# Mutating an antibody against a DUF3887 domain protein

The target, a DUF3887 domain-containing protein from Rhodanobacteraceae: MKLFGLAVCLSLSAFMGAAHGETPCETASTRLLDALDRGDYAGATVDFDTTMKAKLSADTLSQVWQAIPPQFGERGAREPVQTTQLGEHSVVLTPLHYGQQMIDAQVTCAADGKITGFFIKPHH

The starting antibody Fv: VH: QVQLQESGPGLVKPSETLSLTCSVSGASISAYNWIWIRQPAGKGLEWIGRFFPGMEIQYNPSLRSRVTMSVDTSKNQFSLKLTSVTAADTAVYYCARLLFRRGTPIGADYWGQGTLVTVSS VL: DIQMTQSPATLSASVGDRVSITCRASQSIYNNLAWYQQKPGKAPKLLIYKASTLQSGVPSRFSGSGSGSEFTLTISSLQPDDFAIYYCQQSSFSSSTFGQGTKVEIK

Backbone model:
């Protein structure tokens, strides 16, 4: 995928998104995905709660994350996050382009902002 | 060469849980999509559930309330449980590799031989 | 949920006949359709993928066509080995639905 030429327009969107209204879970989700995108799998677990750190090691994240492009296509842009509240938990969906398809990265956080779940799902 | 083999009890009592395991050789389970499919005698193929390791498992809506799939990467196996079975669940059960290439679905290119599960008292 | 409907349910034909089987999706699936052949007591065998691409080792008398929501499997000159049940299948990241099957039998 060519670098999106309107990444300059993305800077306006990122400016608006970064300047106002991000919840702790949205911040944690962005940090997780940024770390995965740069290959920092240890750094990707920083916001995990204790249970998640035990369930989903940096090595496992590395294996899963790197297996996606051969099956789903080359990684493209992110779309804006979609956040919902589910009881005391926050759920952040980040749509990710892969080839001509989209996949959602779902991050679930507890009230304290720690990540309690991470799933990759088909986009609807 | 990729090979798949279904295993598990061939006879299950009504209201109990059907459990099957698919053993995979010749490919890492972590690198591909996988699917369970069933076929009642004289009837068509019905997908049960499918997954790519690390992604949320997707289930056929008609079975979702009764079905659970799981993965054991250390044994290169994946499994199926179907709860509260009735005679309607009597079928040949297949596991298969569901191949995608760069986001494009190819299809189920390797199948197990199938295992008959009979639900009977 | 995507439904796949095949027609006819049963097709009676003679060796040498040209036969066609139709598969219709309840919504557009682009060209993301596969065809399978199944013989008694055997697992299905992949014949065609991406609507029209022959799987390796499949005889050239098999062909697939269509896109969007309507697809056709054609056997240009039916052989004794082709009497079987044929299934279409759509797949996506969220589902993998089969048609109900078409039995091709000797007339």
């Amino acid at each position: 995928m060519k670098l999106f030429g309107l990444a300059v327009c993305l800077s306006l969107s990122a400016f608006m998104g970064a300047a106002h209204g991000e919840t702790p879970c949205e911040t944690a989700s962005t940090r997780l995905l940024d770390a995965l995108d740069r290959g920092d799998y240890a750094g990707a677990t920083v916001d995990f709660d204790t249970t998640m750190k035990a369930k989903l090691s940096a090595d496992t994240l590395s294996q899963v994350w790197q297996a996606i492009p051969p099956q789903f296509g080359e990684r493209g842009a992110r779309e804006p996050v979609q956040t919902t509240q589910l009881g005391e938990h926050s759920v952040v969906l980040t749509p990710l382009h892969y080839g001509q398809q989209m996949i959602d990265a779902q991050v679930t956080c507890a009230a304290d902002g720690k990540i309690t779940g991470f799933f990759i799902k088909p986009h609807h | 060469q990729v090979q798949l083999q279904e295993s598990g009890p061939g006879l299950v009592k009504p209201s109990e849980t059907l459990s099957l395991t698919c053993s995979v050789s010749g490919a890492s389970i972590s690198a591909y999509n996988w699917i369970w499919i069933r076929q009642p005698a004289g009837k068509g193929l019905e997908w049960i559930g499918r997954f790519f390791p690390g992604m949320e498992i997707q289930y056929n809506p008609s079975l979702r309330s009764r079905v659970t799939m799981s993965v054991d990467t250390s044994k290169n196996q994946f499994s199926l449980k179907l709860t509260s079975v009735t005679a309607a669940d009597t079928a040949v059960y297949y596991c298969a590799r569901l191949l995608f290439r760069r986001g494009t679905p190819i299809g189920a290119d390797y199948w197990g031989q199938g295992t008959l599960v009979t639900v009977s008292s | 949920d995507i439904q796949m409907t095949q027609s006819p349910a049963t097709l009676s034909a003679s060796v040498g006949d040209r036969v066609s089987i139709t598969c219709r999706a309840s919504q557009s699936i682009y060209n993301n359709l596969a065809w399978y052949q199944q013989k008694p007591g055997k697992a299905p065998k992949l014949l065609i993928y991406k609507a029209s691409t022959l799987q390796s080792g499949v005889p050239s008398r098999f062909s697939g066509s269509g896109s969007g929501s309507e697809f056709t499997l054609t056997i240009s000159s039916l052989q004794p080995d082709d009497f079987a049940i044929y299934y279409c299948q759509q797949s996506s990241f969220s589902s993998s639905t089969f048609g109900q099957g078409t039995k091709v039998e000797i007339k």

The antibody's heavy and light chains are marked HC and LC, and their residues are numbered sequentially along each chain, without an antibody numbering scheme. Every structure and effect on binding here came from a prediction model, so treat them as plausible estimates that nobody measured.

The starting site spanned a target helix carrying Ala67, Pro70, Gln71 and Phe72, and a strand carrying Ile120 and Pro122. HC Ala31 and Asn33, in CDR-H1, hydrogen-bonded to target Gln71. In CDR-H2, HC Phe52 lay against the helix, Met55 reached from target Phe72 to the strand, and Glu56 formed a salt bridge with target Lys121. CDR-H3 made backbone hydrogen bonds to the helix's end, while LC Phe93 touched target Phe72, Gln101, Ile103 and Pro122.

Each design was built on the incumbent, the best one up to that point, and compared with it.

## HC S30A/F100R

With S30A/F100R, the modelled interface deteriorated. HC Ser30 had only grazed target Ala67, as HC Phe100 had target Gln71. The variant could not be placed reliably on the target, and such faint original contacts did not explain why.

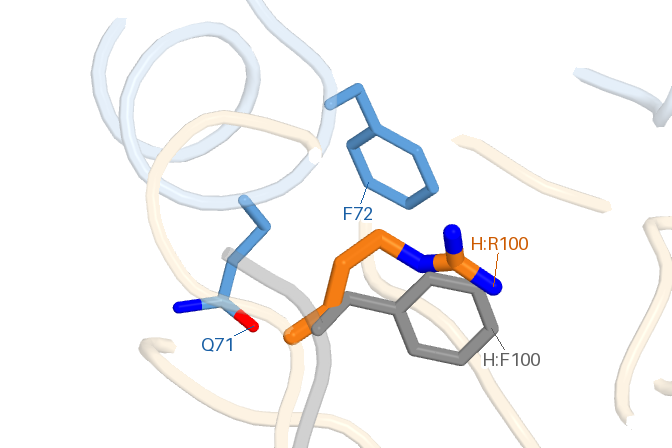
HC F100R near target Gln71 and Phe72, with the variant laid onto the earlier design's pose, the old side chain gray, the new one orange and target residues blue. In every panel, a dashed line is a polar contact in that particular model; the description keeps to bonds found in a majority of the models.

## HC S30A/G54L

S30A/G54L improved the modelled interface greatly, and this design became the incumbent. HC Gly54, in CDR-H2, had no side chain to offer nearby target Val64 and Ile120. Leucine nestled against both, reached target Leu56 and Phe118, and made a backbone hydrogen bond with Ile120. HC Ala30 settled against target Gln63, and HC Phe52 and Pro53 gained contact with Val64, though some packing on target Lys121 and Pro122 was lost.

Burying a leucine among hydrophobic side chains was the likeliest source of the gain, but the two mutations were not separated.

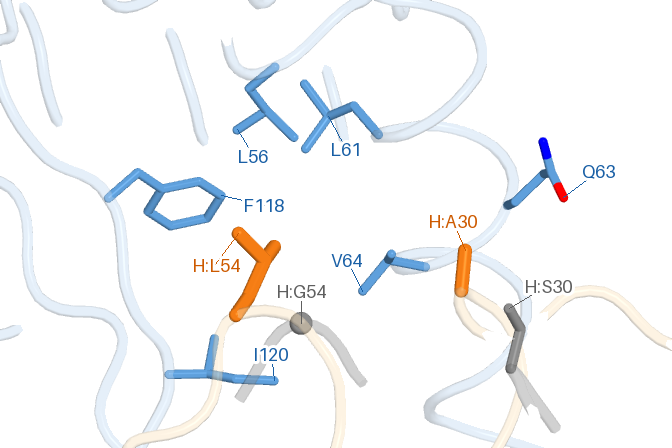
HC G54L and S30A with target Leu56, Leu61, Gln63, Val64, Phe118 and Ile120.

## HC S28Y/F52N

The modelled interface deteriorated sharply under S28Y/F52N. In the incumbent, HC Ser28 hydrogen-bonded to target Gln63, and HC Phe52 lay among target Val64, Ala67, Ile68, Gln71, Phe72 and Ile120. The variant had no dependable binding geometry. A small, polar asparagine was probably a poor substitute for a ring covering so much nonpolar surface, although the bulky tyrosine may also have interfered.

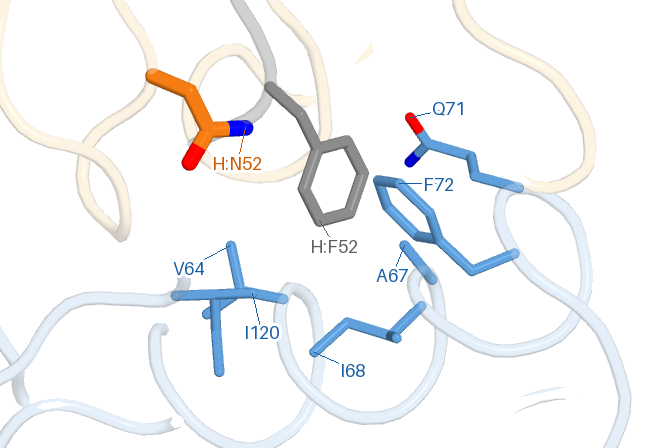
HC F52N with target Val64, Ala67, Ile68, Gln71, Phe72 and Ile120.

## HC S28G/P53H

S28G/P53H made the modelled interface deteriorate. Glycine at HC 28 lacked the hydroxyl of serine, and the hydrogen bond to target Gln63 faded to a glancing contact. HC His53 still rested against target Val64, as proline had. The missing bond could account for the decline, as could a polar ring placed beside a valine.

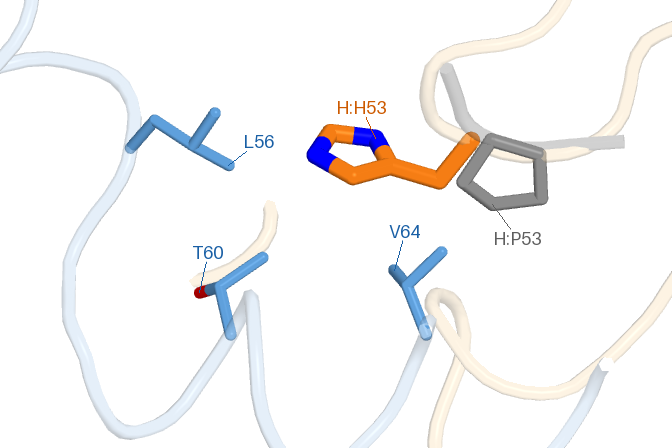
HC P53H beside target Leu56, Thr60 and Val64.

## HC N33F/L99R

With N33F/L99R, the modelled interface improved, giving a new incumbent. HC Phe33 traded asparagine's hydrogen bond to target Gln71 for packing against both Gln71 and Phe72. HC Leu99, in CDR-H3, had made no consistent contact, and arginine there only brushed Gln71. Nearby, HC Phe100 gained a backbone hydrogen bond to Gln71, and HC Arg102 a salt bridge with target Glu74.

An aromatic partner for target Phe72 made chemical sense, but Arg99 could also have helped by repositioning its loop.

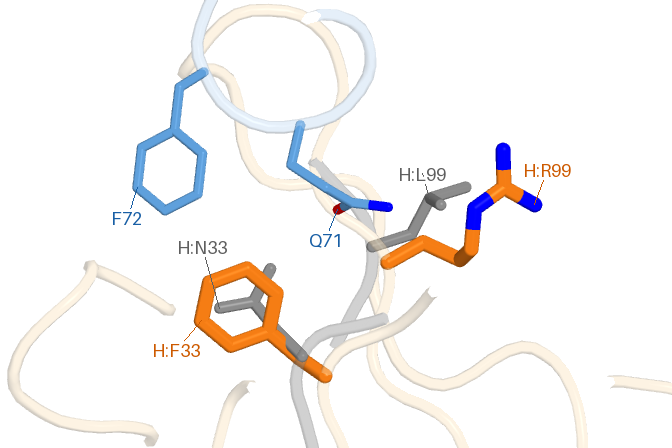
HC N33F and L99R with target Gln71 and Phe72.

## HC E56M/F100H

A large deterioration of the modelled interface followed E56M/F100H. HC Glu56 had by then been only skimming target Ile120, whereas methionine leaned on target Phe119. HC His100 hydrogen-bonded to target Gln71 and lay against it, and LC Phe93 picked up target Pro122.

The losses were among the neighbors. HC Phe33 stopped packing against Gln71, and HC Arg102 gave up both its backbone bond to Gln71 and its salt bridge with target Glu74. Both designs that replaced HC Phe100 fared badly, hinting that its ring supported CDR-H3, though each carried a second mutation.

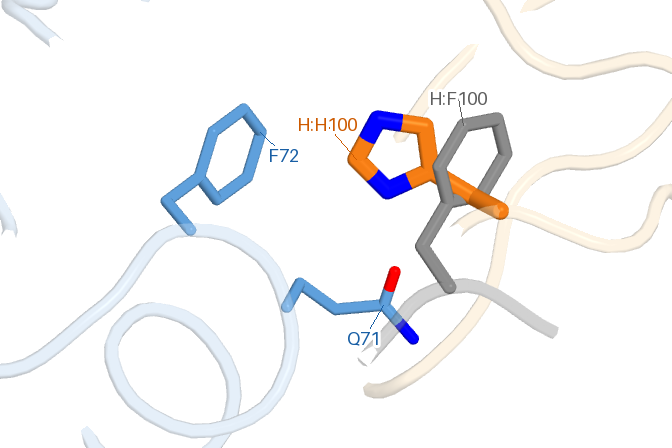
HC F100H with target Gln71 and Phe72.

## HC L54F/R101N

The L54F/R101N pair caused the modelled interface to deteriorate. HC Phe54 kept leucine's contacts with target Leu56, Val64 and Phe118, retained the backbone bond to Ile120, and added packing with Leu61 and Ile120. At HC 101, asparagine stayed on the fringe of target Pro70 and Gln71, as arginine had.

The contacts alone did not explain the result. The rigid ring may have crowded the pocket, or losing the positive charge may have mattered.

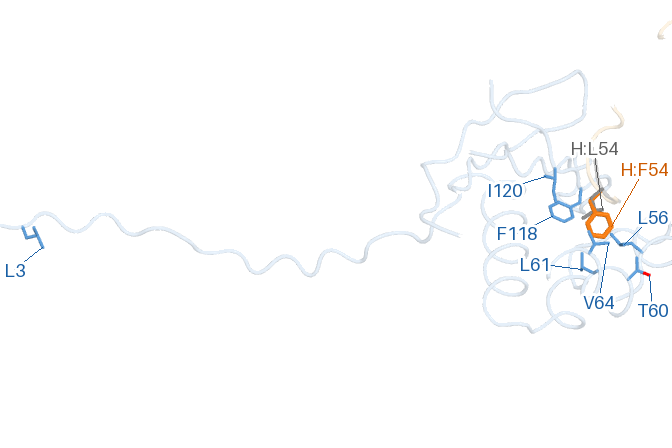
HC L54F among target Leu3, Leu56, Thr60, Leu61, Val64, Phe118 and Ile120.

## HC Y32K/R102L

Under Y32K/R102L, the modelled interface deteriorated. HC 32 was marginal to target Gln71 as either tyrosine or lysine. HC Leu102 lay against target Pro70 and Gly73 and kept the backbone bond to Pro70, but lost the bond to Gln71 and the salt bridge with Glu74. HC Phe33 also slipped off Gln71. Nonpolar contact may have been a poor trade for hydrogen bonding at this end of the helix.

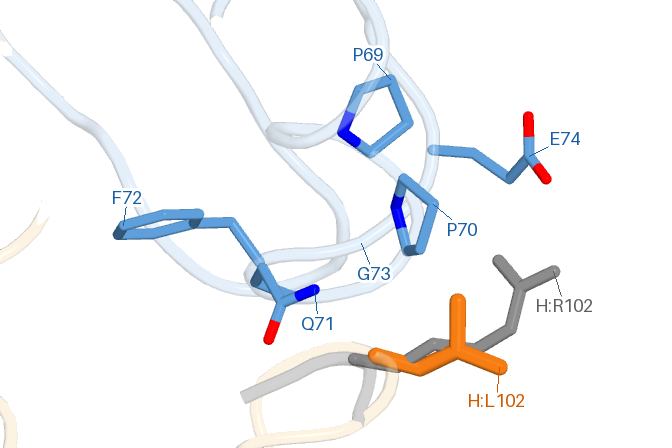
HC R102L beside target Pro69, Pro70, Gln71, Phe72, Gly73 and Glu74.

## HC A30S/R101E

A30S/R101E left a modelled interface that had deteriorated from the incumbent's. The restored HC Ser30 touched target Gln63 just as alanine had, and HC Glu101 remained peripheral to target Pro70 and Gln71. LC Phe93 gained target Pro122, while HC Phe33 lost Gln71. These small shifts offered no clear cause. Reversing a charge in the loop that approached target Glu74 was one possibility.

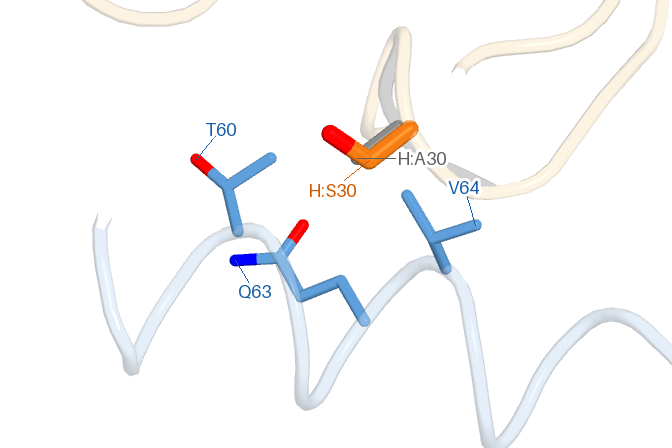
HC A30S near target Thr60, Gln63 and Val64.

## HC Y59R/R101K

The modelled interface held about level with Y59R/R101K, and the incumbent stayed. HC 59 had no lasting target contact before or after, and HC Lys101 hovered by target Pro70 and Gln71 like arginine. Of the three replacements at HC 101, only this one kept the positive charge and only this one avoided a decline, a suggestive pattern despite the differing partner mutations.

HC Phe33 lost its Gln71 contact here too, so that loss alone probably did not explain the earlier setbacks.

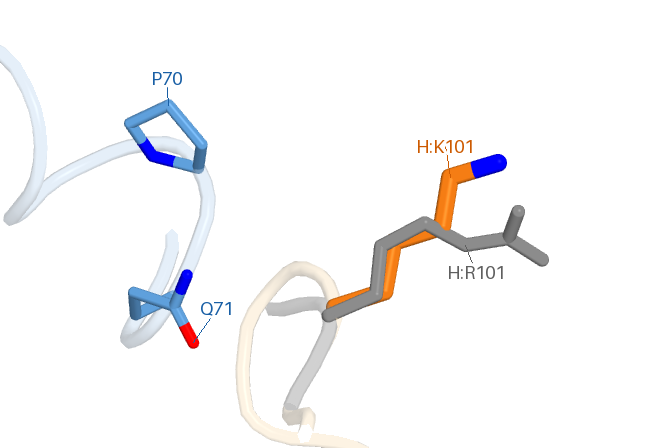
HC R101K near target Pro70 and Gln71.

## HC L54A/R99Y

L54A/R99Y sent the modelled interface into a steep deterioration. HC Ala54 kept the backbone bond to target Ile120 but was too short to reach Leu56, Val64 or Phe118. HC Tyr99 lacked even arginine's light touch on target Gln71. HC Phe52 also lost target Ile120, and HC Phe33 lost Gln71.

Emptying the hydrophobic pocket was the most natural explanation, and it agreed with the earlier gain when leucine replaced glycine.

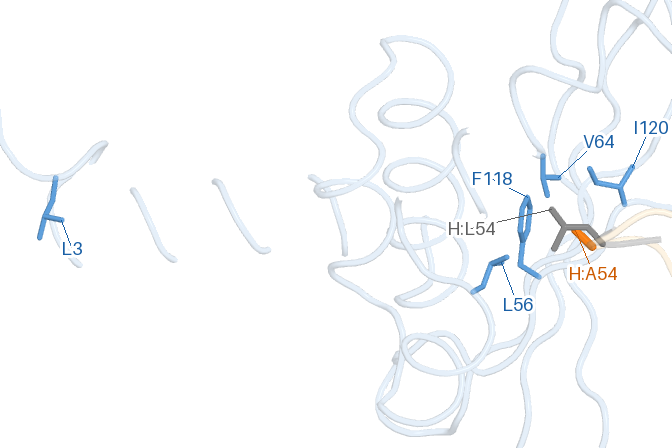
HC L54A with target Leu3, Leu56, Val64, Phe118 and Ile120.

## HC P53L/LC F93W

Combining HC P53L with LC F93W improved the modelled interface, and the design took over as incumbent. HC Leu53 sat against target Val64, as proline had, offering it a longer aliphatic side chain. In CDR-L3, LC Phe93 had been touching target Phe72 and Gln101, while tryptophan touched Phe72 and Pro122.

A broad indole ring suits both phenylalanine and proline as partners. Either mutation, or both, could have supplied the gain.

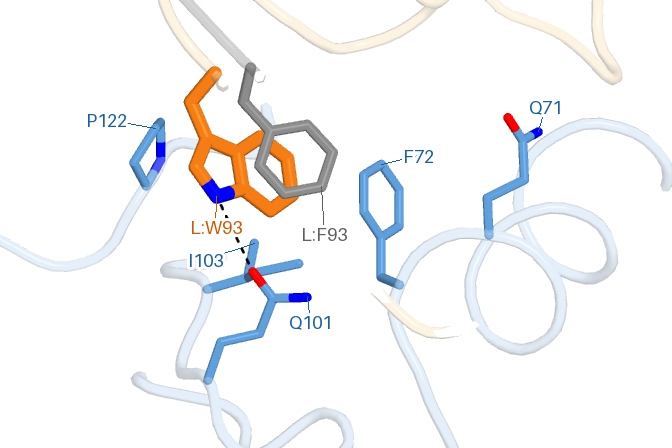
LC F93W with target Gln71, Phe72, Gln101, Ile103 and Pro122.

## HC L98V/R102N

L98V/R102N left the modelled interface essentially unchanged, so the incumbent remained. Neither leucine nor valine at HC 98 engaged the target consistently. HC Asn102 kept the backbone bond to target Gln71 and lost the one to Pro70.

The incumbent's HC Arg102 no longer showed the salt bridge with target Glu74, so arginine seemed dispensable by this stage. Asparagine had preserved the Gln71 bond that leucine lost, which may explain their different fates.

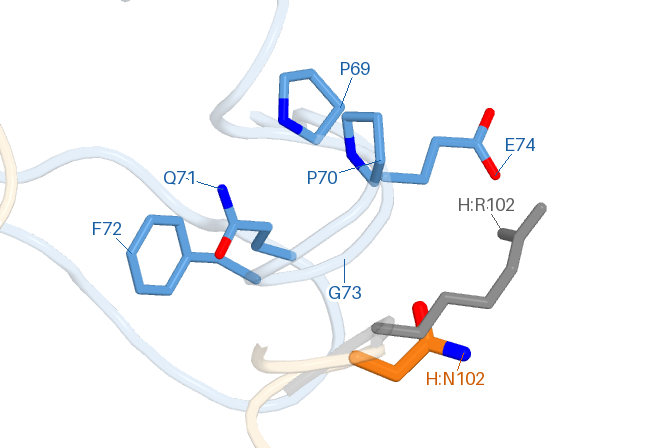
HC R102N beside target Pro69, Pro70, Gln71, Phe72, Gly73 and Glu74.

## HC A31S/F52I

With A31S/F52I, the modelled interface deteriorated severely. HC Ser31 maintained alanine's backbone bond to target Gln71. HC Ile52, however, merely brushed Gln71, abandoning the contacts phenylalanine had made with target Val64, Ala67, Ile68, Phe72 and Ile120. Together with the asparagine design, this suggested that the position needed the reach and flat face of a ring, and that hydrophobicity alone was insufficient.

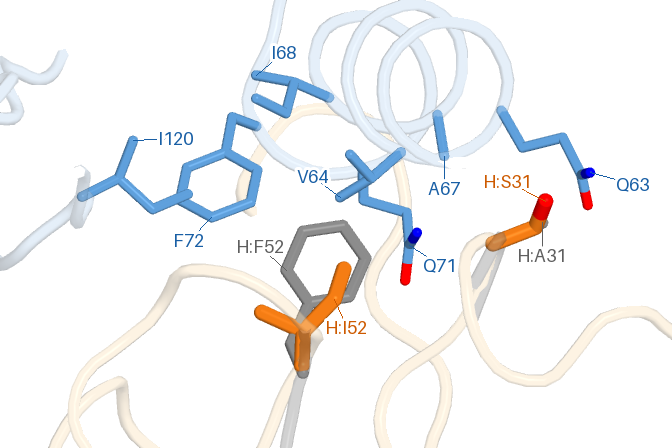
HC F52I and A31S with target Gln63, Val64, Ala67, Ile68, Gln71, Phe72 and Ile120.

## What the predictions favor for this target

The best design overall carried HC S30A/N33F/P53L/G54L/L99R and LC F93W. Its modelled interface was confidently predicted and greatly improved over the start.

Its sequence: VH: QVQLQESGPGLVKPSETLSLTCSVSGASIAAYFWIWIRQPAGKGLEWIGRFFLLMEIQYNPSLRSRVTMSVDTSKNQFSLKLTSVTAADTAVYYCARLRFRRGTPIGADYWGQGTLVTVSS VL: DIQMTQSPATLSASVGDRVSITCRASQSIYNNLAWYQQKPGKAPKLLIYKASTLQSGVPSRFSGSGSGSEFTLTISSLQPDDFAIYYCQQSSWSSSTFGQGTKVEIK

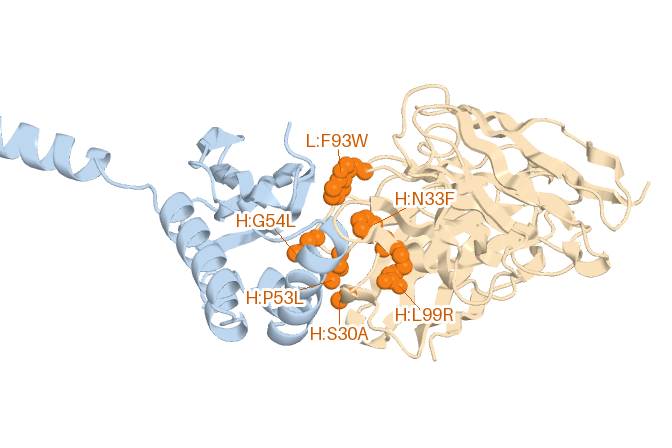
The whole final complex, with the target pale blue, the antibody pale orange and side chains that differ from the start as orange spheres.

Above all, the predictions favored hydrophobic coverage between the target's helix and strand. That meant phenylalanine at HC 52, spanning target Val64 to Phe72 and Ile120, and leucine at HC 54, filling the pocket of target Leu56, Val64 and Phe118. HC Leu53 and Met55 extended this surface, while the aromatic HC Phe33 and LC Trp93 flanked target Phe72.

Polar contacts held the edges. HC Ser28 hydrogen-bonded to target Gln63, and the backbones of HC Ala31, Arg102 and Gly103 bonded to target Gln71. The better designs also kept HC Phe100 and a positive residue at HC 101.

The predictions argued against shrinking HC 52 or 54 and, more tentatively, against a ring at HC 54, leucine at HC 102, or replacing HC Ser28 or Phe100. Because mutations came in pairs, these preferences remained inferences, strongest where several designs agreed.